# Fitting a nanobody to a helix-turn-helix protein

A tryptophan sits in a helix near the start of the target's chain, offering a broad ring for a binder to cover. The target is a helix-turn-helix domain-containing protein from Mycobacteriaceae, and the binder is a nanobody, numbered sequentially along its chain.

Target: MVTYERVWDALTTTPAEADELHARSQLLHALTSLVHTRGWSVEEAARHLHLTAVRTELLIAGDINAFSLDELRALDDLTRTPGG

Starting nanobody: QVQLVESGGGSVQAGGSLRLSCAASGNISRIILMGWFRQGPGKEREGVASIIVSTGKTYYTDSVKGRFTISQDNAKNTIYLQMNSLKPEDTAMYFCAGLGVYIYPSPGPPLEVYWGRGTQVTVSS

A model of the two together, with the target as the first chain:
């Protein structure tokens, strides 16, 4: 089985860049899955994630290029806190 | 759904130039990395060049460095491959590819590869 990782391995300049791309993708996938699972509206997601409505719509649409790794980690941390 | 459509292929003499285009449409905000692959006669598909959408950082396989240039026009959702100093060994079907985030529940990994149909480049000696 040839995975997407083998296809792109030769086109990633460093392991650190590959790790960053995977981390951002994993975090965004998890966040959008959470919003779907919780049944949140845009307004509800915005409140829980401390985002504007516009930024929340970008997140839900999977606009990976609007969010840095640090931003995605911060959002993920909000979903892990007991008060969150 | 992401659709990728290549154009610009054709036949050229060795030493010539061609410019490939790949127009992306559909749910393209999910695309994190785009690139070009090629498959020559009797060969496996190999990576040629890639560009990270958010930063514009590029990568090239060694055999094309200095001859090929990948670029993007985000306003047109299009990437390009400028191919200069073409050699007969560059003859191949060239494919546009995109690596995108899969944002709904998925049994597989959170990344998907999207492929275009390909455009033929033939370099005669």
């Amino acid at each position: 089985m040839v995975t997407y990782e083998r296809v792109w391995d030769a086109l990633t300049t460093t392991p650190a860049e590959a790790d960053e791309l995977h981390a951002r993708s994993q975090l965004l996938h998890a966040l959008t899955s959470l919003v779907h699972t919780r049944g949140w509206s845009v307004e509800e997601a915005a409140r829980h994630l401390h985002l504007t409505a516009v930024r929340t719509e970008l997140l839900i649409a999977g606009d990976i290029n609007a969010f840095s790794l640090d931003e995605l980690r911060a959002l993920d941390d909000l979903t892990r806190t007991p008060g969150g | 759904q992401v659709q990728l459509v290549e154009s610009g292929g054709g036949s050229v003499q060795a030493g010539g130039s061609l410019r490939l285009s790949c127009a992306a449409s559909g749910n393209i905000s999910r695309i994190i990395l785009m690139g070009w692959f090629r498959q020559g006669p009797g060969k496996e598909r190999e990576g040629v060049a890639s560009i990270i959408v958010s930063t514009g950082k590029t990568y090239y396989t060694d055999s094309v460095k200095g001859r090929f240039t990948i670029s993007q026009d985000n306003a047109k959702n299009t990437i390009y491959l400028q191919m200069n100093s073409l050699k007969p060994e560059d003859t191949a079907m060239y494919f546009c590819a995109g690596l995108g985030v899969y944002i709904y529940p998925s049994p597989g990994p959170p990344l998907e590869v999207y492929w275009g149909r390909g455009t033929q480049v033939t370099v005669s000696s």

Initially, the binder's Leu33, Phe37, Ala97 and Leu99 surround that tryptophan, Trp8, and all three binding loops (CDR1, CDR2 and CDR3) touch the target. Each mutant is built on and compared with the incumbent, the best design so far. All structures, and all verdicts on binding, are computed rather than measured.

## 1. Position 29

Problem: What does S29R, a long, positive side chain in CDR1, do?

Solution: It comes out ahead in the prediction and becomes the incumbent. Serine touches the target's Asp63 and shares a backbone hydrogen bond with its Ile64. Arginine loses that bond but forms a salt bridge with Asp63, the likely source of the gain.

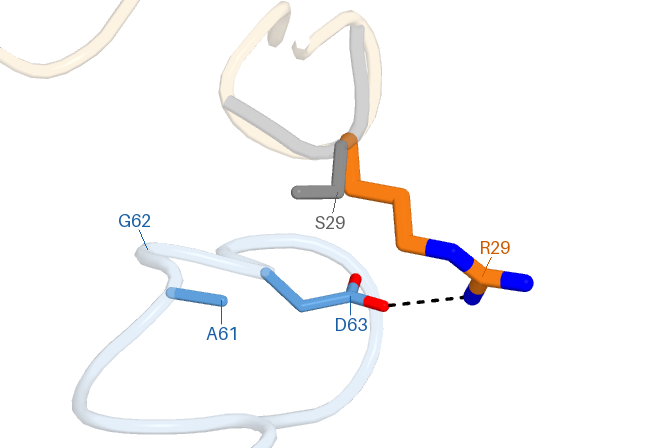
S29R beside target Ala61, Gly62 and Asp63, with the old side chain gray, the new one orange and target residues blue. Only one of the repeated predictions is pictured each time, with dashes for its possible hydrogen bonds; a bond that most other predictions lack is treated as absent in the text.

## 2. Positions 50, 105, 111 and 113

Problem: How do S50F in CDR2 and P105T, L111I and V113T in CDR3 fare together?

Solution: The mutant is inferior by the score and is dropped. Phe50 cannot make serine's hydrogen bond to the backbone of target Leu11, and polar Thr113 leaves target Tyr4 and Val7. Either loss may matter. Ile111 preserves leucine's contacts, while Thr105 settles against target His36.

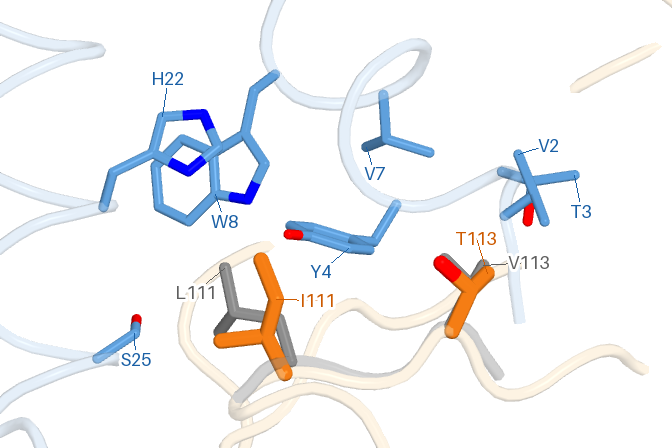
L111I and V113T near target Tyr4, Val7 and Ser25.

## 3. Positions 99 and 104

Problem: What happens with L99A and Y104D in CDR3?

Solution: The prediction is about level, so the incumbent stays. Ala99 loses target Tyr4 but still reaches Trp8. Tyr104 only grazes target Thr32 and Ser33, so aspartate has little contact to lose.

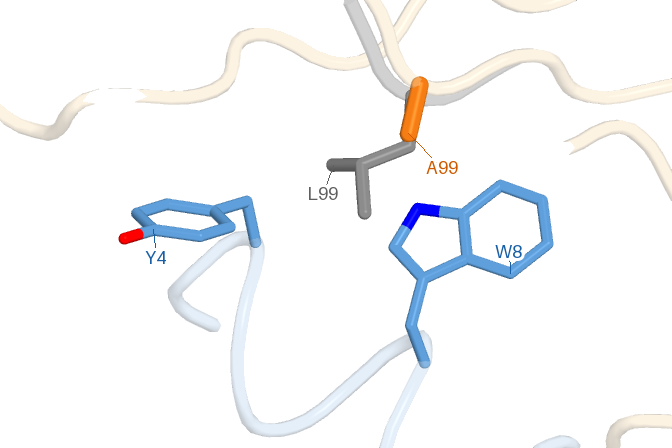
L99A beside target Tyr4 and Trp8.

## 4. Positions 57 and 102

Problem: What about K57R in CDR2 with Y102N in CDR3?

Solution: This pair is more likely to bind, by the model, and is kept. Arg57 maintains lysine's salt bridge to target Glu17. The smaller Asn102 retains a backbone hydrogen bond to target His29 and now also rests against it. Either mutation could be responsible.

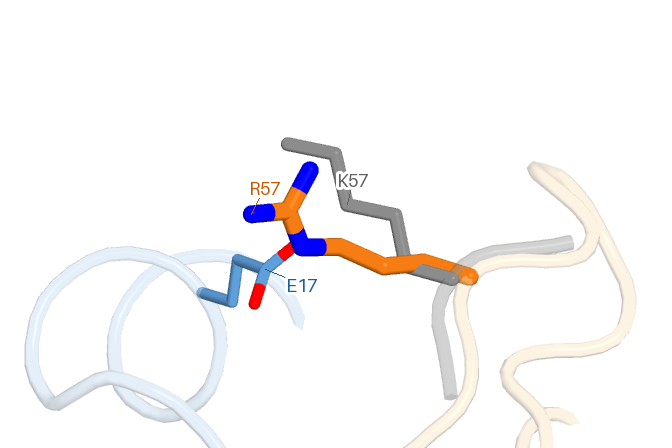
K57R beside target Glu17.

## 5. Positions 28, 32, 109 and 111

Problem: What follows from I28T and I32F in CDR1, plus P109N and L111V in CDR3?

Solution: The set is computed to be favorable, and all four carry forward. Phe32 touches target Leu21 as well as Trp8 and Ile64, plausibly filling this hydrophobic patch better than isoleucine. Positions 109 and 111 give up contacts, and 28 has no lasting ones. New hydrogen bonds from binder Asn27 and Ser106 further blur the credit.

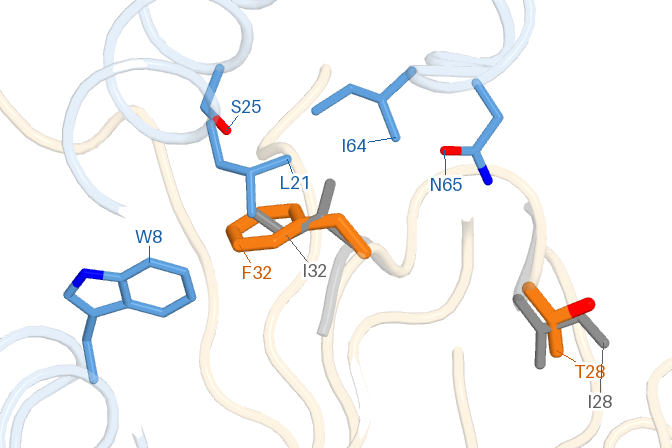
I32F and I28T, with target Trp8, Leu21 and Ile64.

## 6. Positions 29, 59, 103 and 113

Problem: How do R29N, Y59Q, I103Y and V113Y, spanning all three loops, compare?

Solution: They come out far behind in the prediction. Gln59 loses tyrosine's hydrogen bonds to target Thr14 and Glu17, and Tyr103 lets go of target Thr32. Asn29 still touches Asp63 on the target, and Tyr113 finds its Glu5 and Trp8, apparently without compensating.

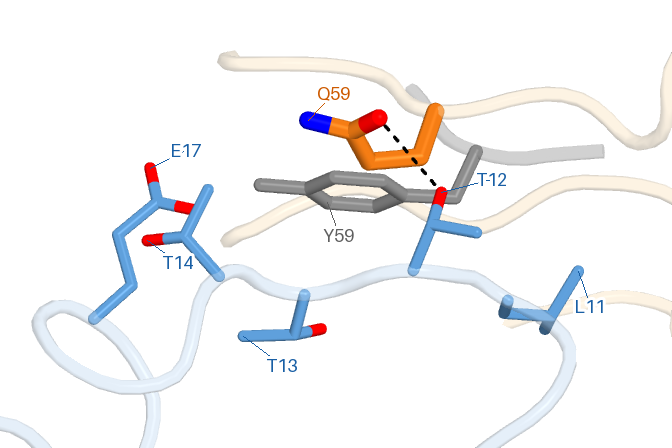
Y59Q beside target Leu11 through Thr14 and Glu17.

## 7. Positions 31, 105, 106 and 111

Problem: What if I31Y in CDR1 joins P105E, S106I and V111P in CDR3?

Solution: The mutant is far inferior by the score. The original CDR3 residues contact target Ser33, His36, His29 and Tyr4. The new complex cannot be placed reliably, so its contacts offer no explanation.

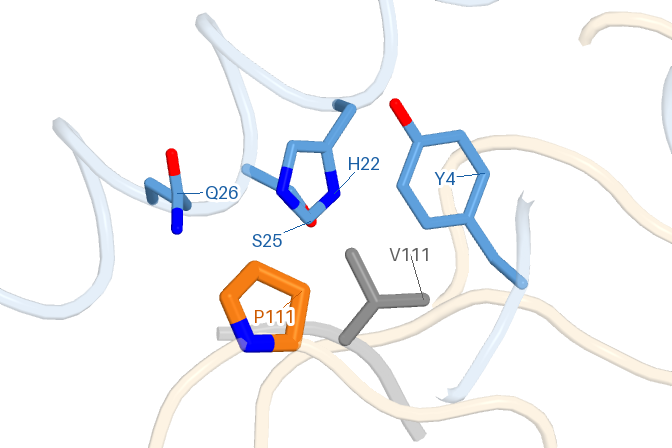
V111P with target Tyr4, His22, Ser25 and Gln26.

## 8. Position 31

Problem: What does I31A do alone?

Solution: It makes binding far less likely, by the model. Contacts explain little: isoleucine only brushes target Ile64 and Asn65, and alanine gains a backbone hydrogen bond to Asn65, although binder Ser106 loses one to target His29. Perhaps isoleucine supports the shape of CDR1.

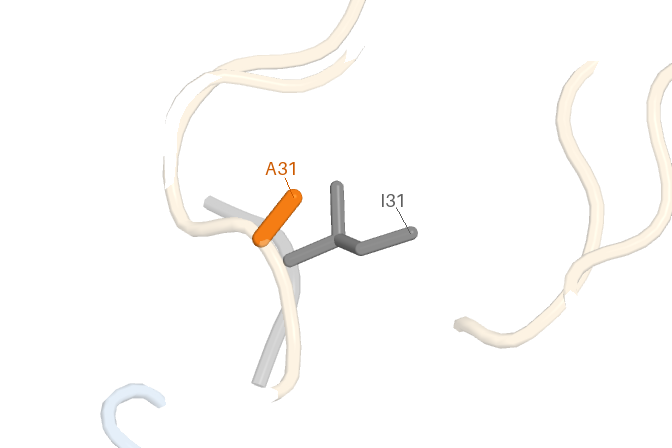
I31A, with no target residue close enough to draw.

## 9. Position 59

Problem: How does CDR2 respond to Y59R?

Solution: The change is computed to be roughly neutral, and tyrosine stays. Arginine trades hydrogen bonds with target Thr14 and Glu17 for one to the Thr12 backbone, while still lying against Thr12 and Thr13. The exchange seems even.

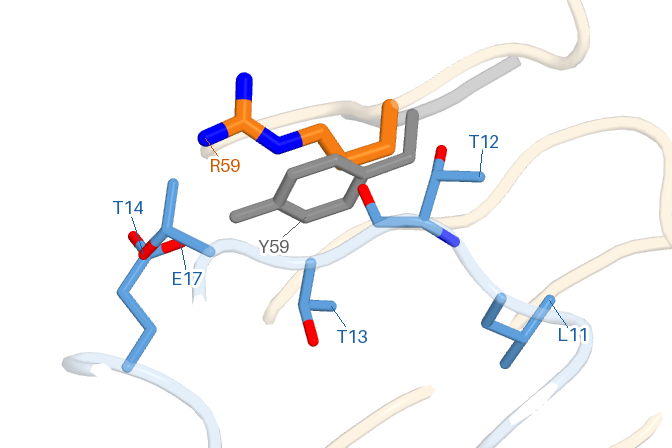
Y59R near target Thr12, Thr13, Thr14 and Glu17.

## 10. Position 30

Problem: What comes of removing a CDR1 charge with R30S?

Solution: It roughly ties by the score and is not adopted. Both residues touch target Gly62, suggesting that this contact needs neither length nor charge.

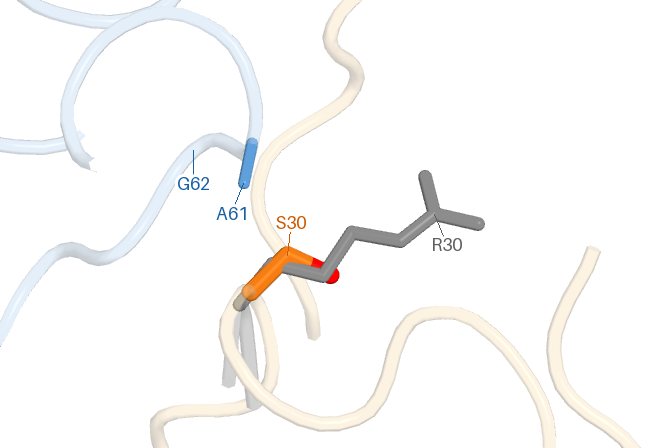
R30S beside target Ala61 and Gly62.

## 11. Positions 52 and 103

Problem: How does I52R in CDR2 combine with I103L in CDR3?

Solution: The pair is computed to be unfavorable. Arg52 gains salt bridges to target Glu17 and Glu20 but approaches the like-charged Arg24. Leu103 touches more target residues yet loses the backbone hydrogen bond to Thr32. Either drawback could outweigh the gains.

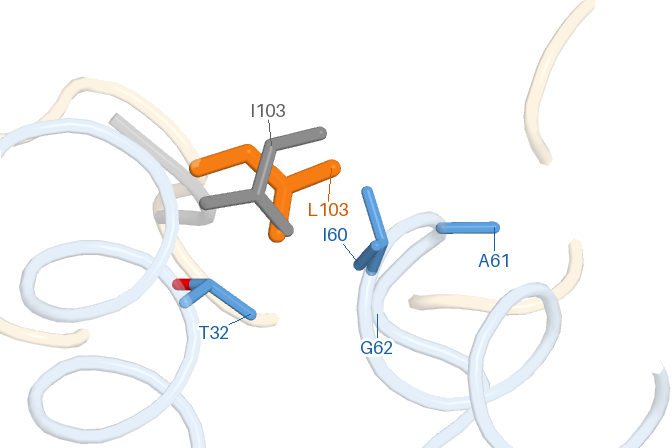
I103L near target Thr32, Ala61 and Gly62.

## 12. Positions 57, 59, 102 and 109

Problem: Where do R57K and Y59V in CDR2, with N102T and N109Y in CDR3, land?

Solution: They land behind in the prediction. Lys57 and Thr102 preserve their contacts, and Tyr109 adds hydrogen bonds to target Tyr4 and Glu5. Val59, lacking a hydroxyl, loses those to target Thr14 and Glu17, one possible cause.

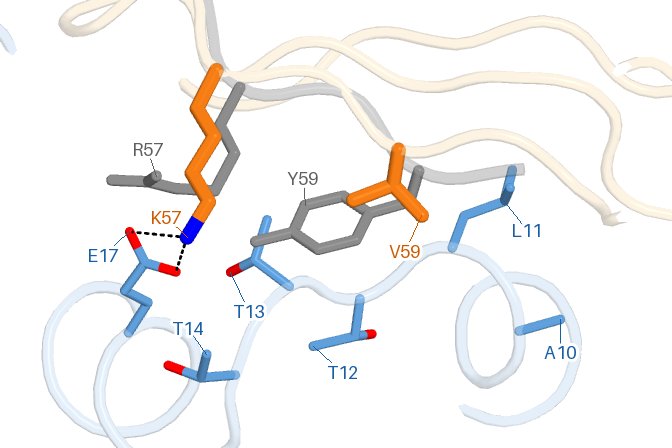
Y59V and R57K near target Leu11, Thr13, Thr14 and Glu17.

## 13. Positions 32, 33, 99 and 103

Problem: What do F32Y and L33M in CDR1 do alongside L99A and I103L?

Solution: The result is much less likely to bind, by the model. Met33 keeps hold of target Trp8, but the more polar Tyr32 leaves it. Ala99 loses target Tyr4 and Val7, and Leu103 again lacks the Thr32 hydrogen bond. These losses may add up.

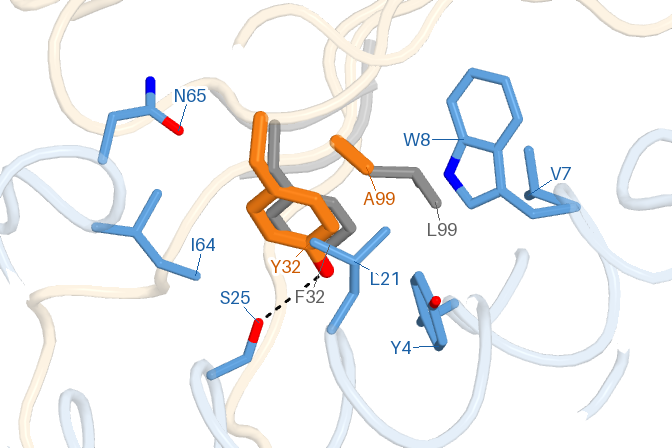
F32Y and L99A with target Tyr4, Val7, Trp8 and Leu21.

## 14. Position 113

Problem: What does extra bulk from V113W do in CDR3?

Solution: The prediction hardly moves, and valine stays. Tryptophan lies against target Val7 instead of Tyr4, apparently swapping one hydrophobic contact for another.

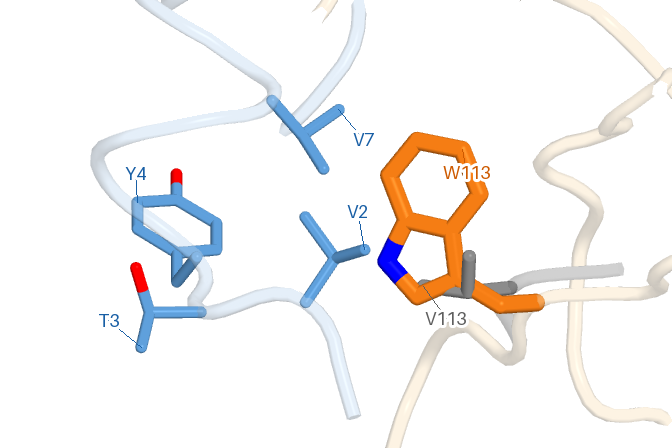
V113W beside target Tyr4 and Val7.

## 15. Positions 35, 57, 59 and 105

Problem: How do G35A, R57N, Y59D and P105L, spread over the three loops, perform?

Solution: They are computed to be strongly unfavorable. Asn57 reduces the salt bridge with target Glu17 to a hydrogen bond, and Asp59 loses tyrosine's bonds while adding negative charge, probably unwelcome near that glutamate. Ala35 gains target Leu11, but Leu105 leaves target Ser33 and His36.

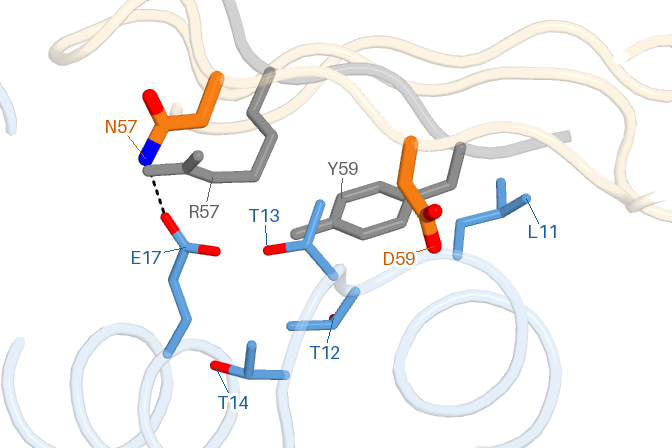
Y59D and R57N near target Thr13, Thr14 and Glu17.

## 16. Positions 52, 53 and 54

Problem: What happens when I52R accompanies its CDR2 neighbors V53I and S54G?

Solution: The mutant is superior by the score and becomes the incumbent. Arg52 keeps isoleucine's packing and bridges to target Glu17 and Glu20, despite nearby Arg24. Ile53 gains a backbone hydrogen bond to target Asn65, which position 54 still only skims. This hints that I103L was the liability in mutant 11, though I52R is never tested alone.

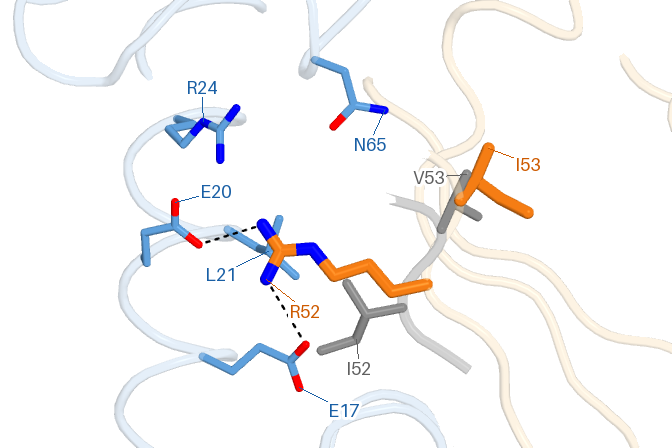
I52R and V53I with target Glu17, Glu20, Arg24 and Asn65.

## 17. Positions 33, 99, 103 and 106

Problem: What results from L33V in CDR1 with L99I, I103L and S106D in CDR3?

Solution: The mutant falls far behind in the prediction. Ile99 preserves its contacts, and Asp106 gains a backbone hydrogen bond to target His29. Likelier culprits are the shorter Val33, which loses target Leu21, and Leu103, which again gives up the bond to target Thr32.

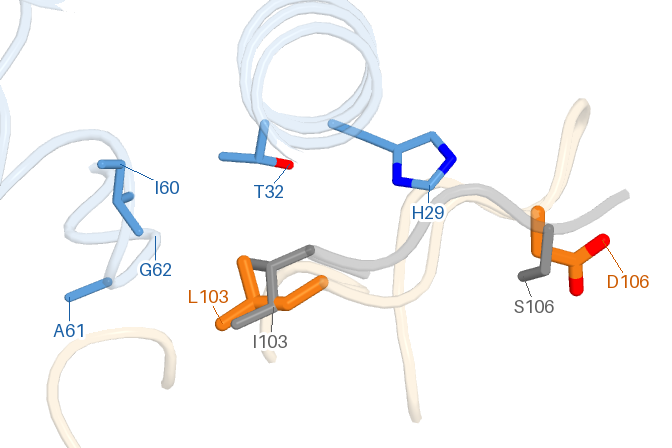
I103L and S106D near target His29, Thr32 and Ala61.

## What this target wants

The best design is mutant 16, far ahead of the start in the prediction, with a confidently modelled interface. It carries I28T, S29R, I32F, I52R, V53I, S54G, K57R, Y102N, P109N and L111V.

Final nanobody: QVQLVESGGGSVQAGGSLRLSCAASGNTRRIFLMGWFRQGPGKEREGVASIRIGTGRTYYTDSVKGRFTISQDNAKNTIYLQMNSLKPEDTAMYFCAGLGVNIYPSPGNPVEVYWGRGTQVTVSS

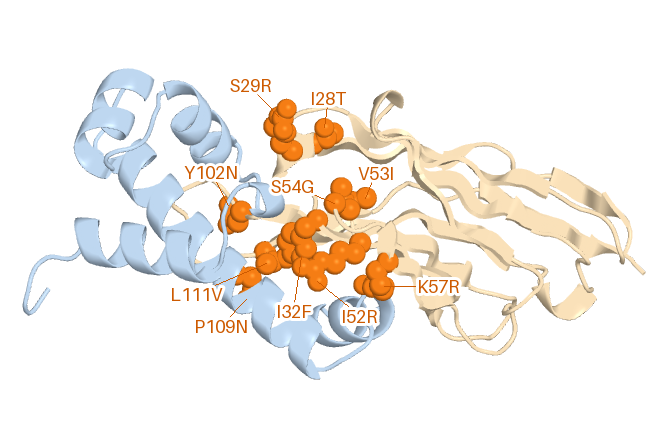
The final complex, with the target pale blue, the binder pale orange and side chains that differ from the start as orange spheres.

The predictions favor hydrophobic cover for the target's Tyr4, Val7, Trp8, Leu11, Leu21 and Ile64, supplied by binder Phe32, Leu33, Phe37, Leu99, Val101, Val111 and Val113. Around this core they favor positive side chains facing acids: Arg29 at target Asp63, the only gain isolated by a single mutation, and Arg52 and Arg57 at target Glu17. Binder Ser50, Ile53, Asn102 and Ile103 add hydrogen bonds.

The model tolerates serine at binder position 30, arginine at 59 and tryptophan at 113. It argues against shrinking Ile31 to alanine, however peripheral that residue looks. Replacing Ile103, or putting glutamine, valine or aspartate at 59, also seems best avoided, though that evidence comes only from combined mutations.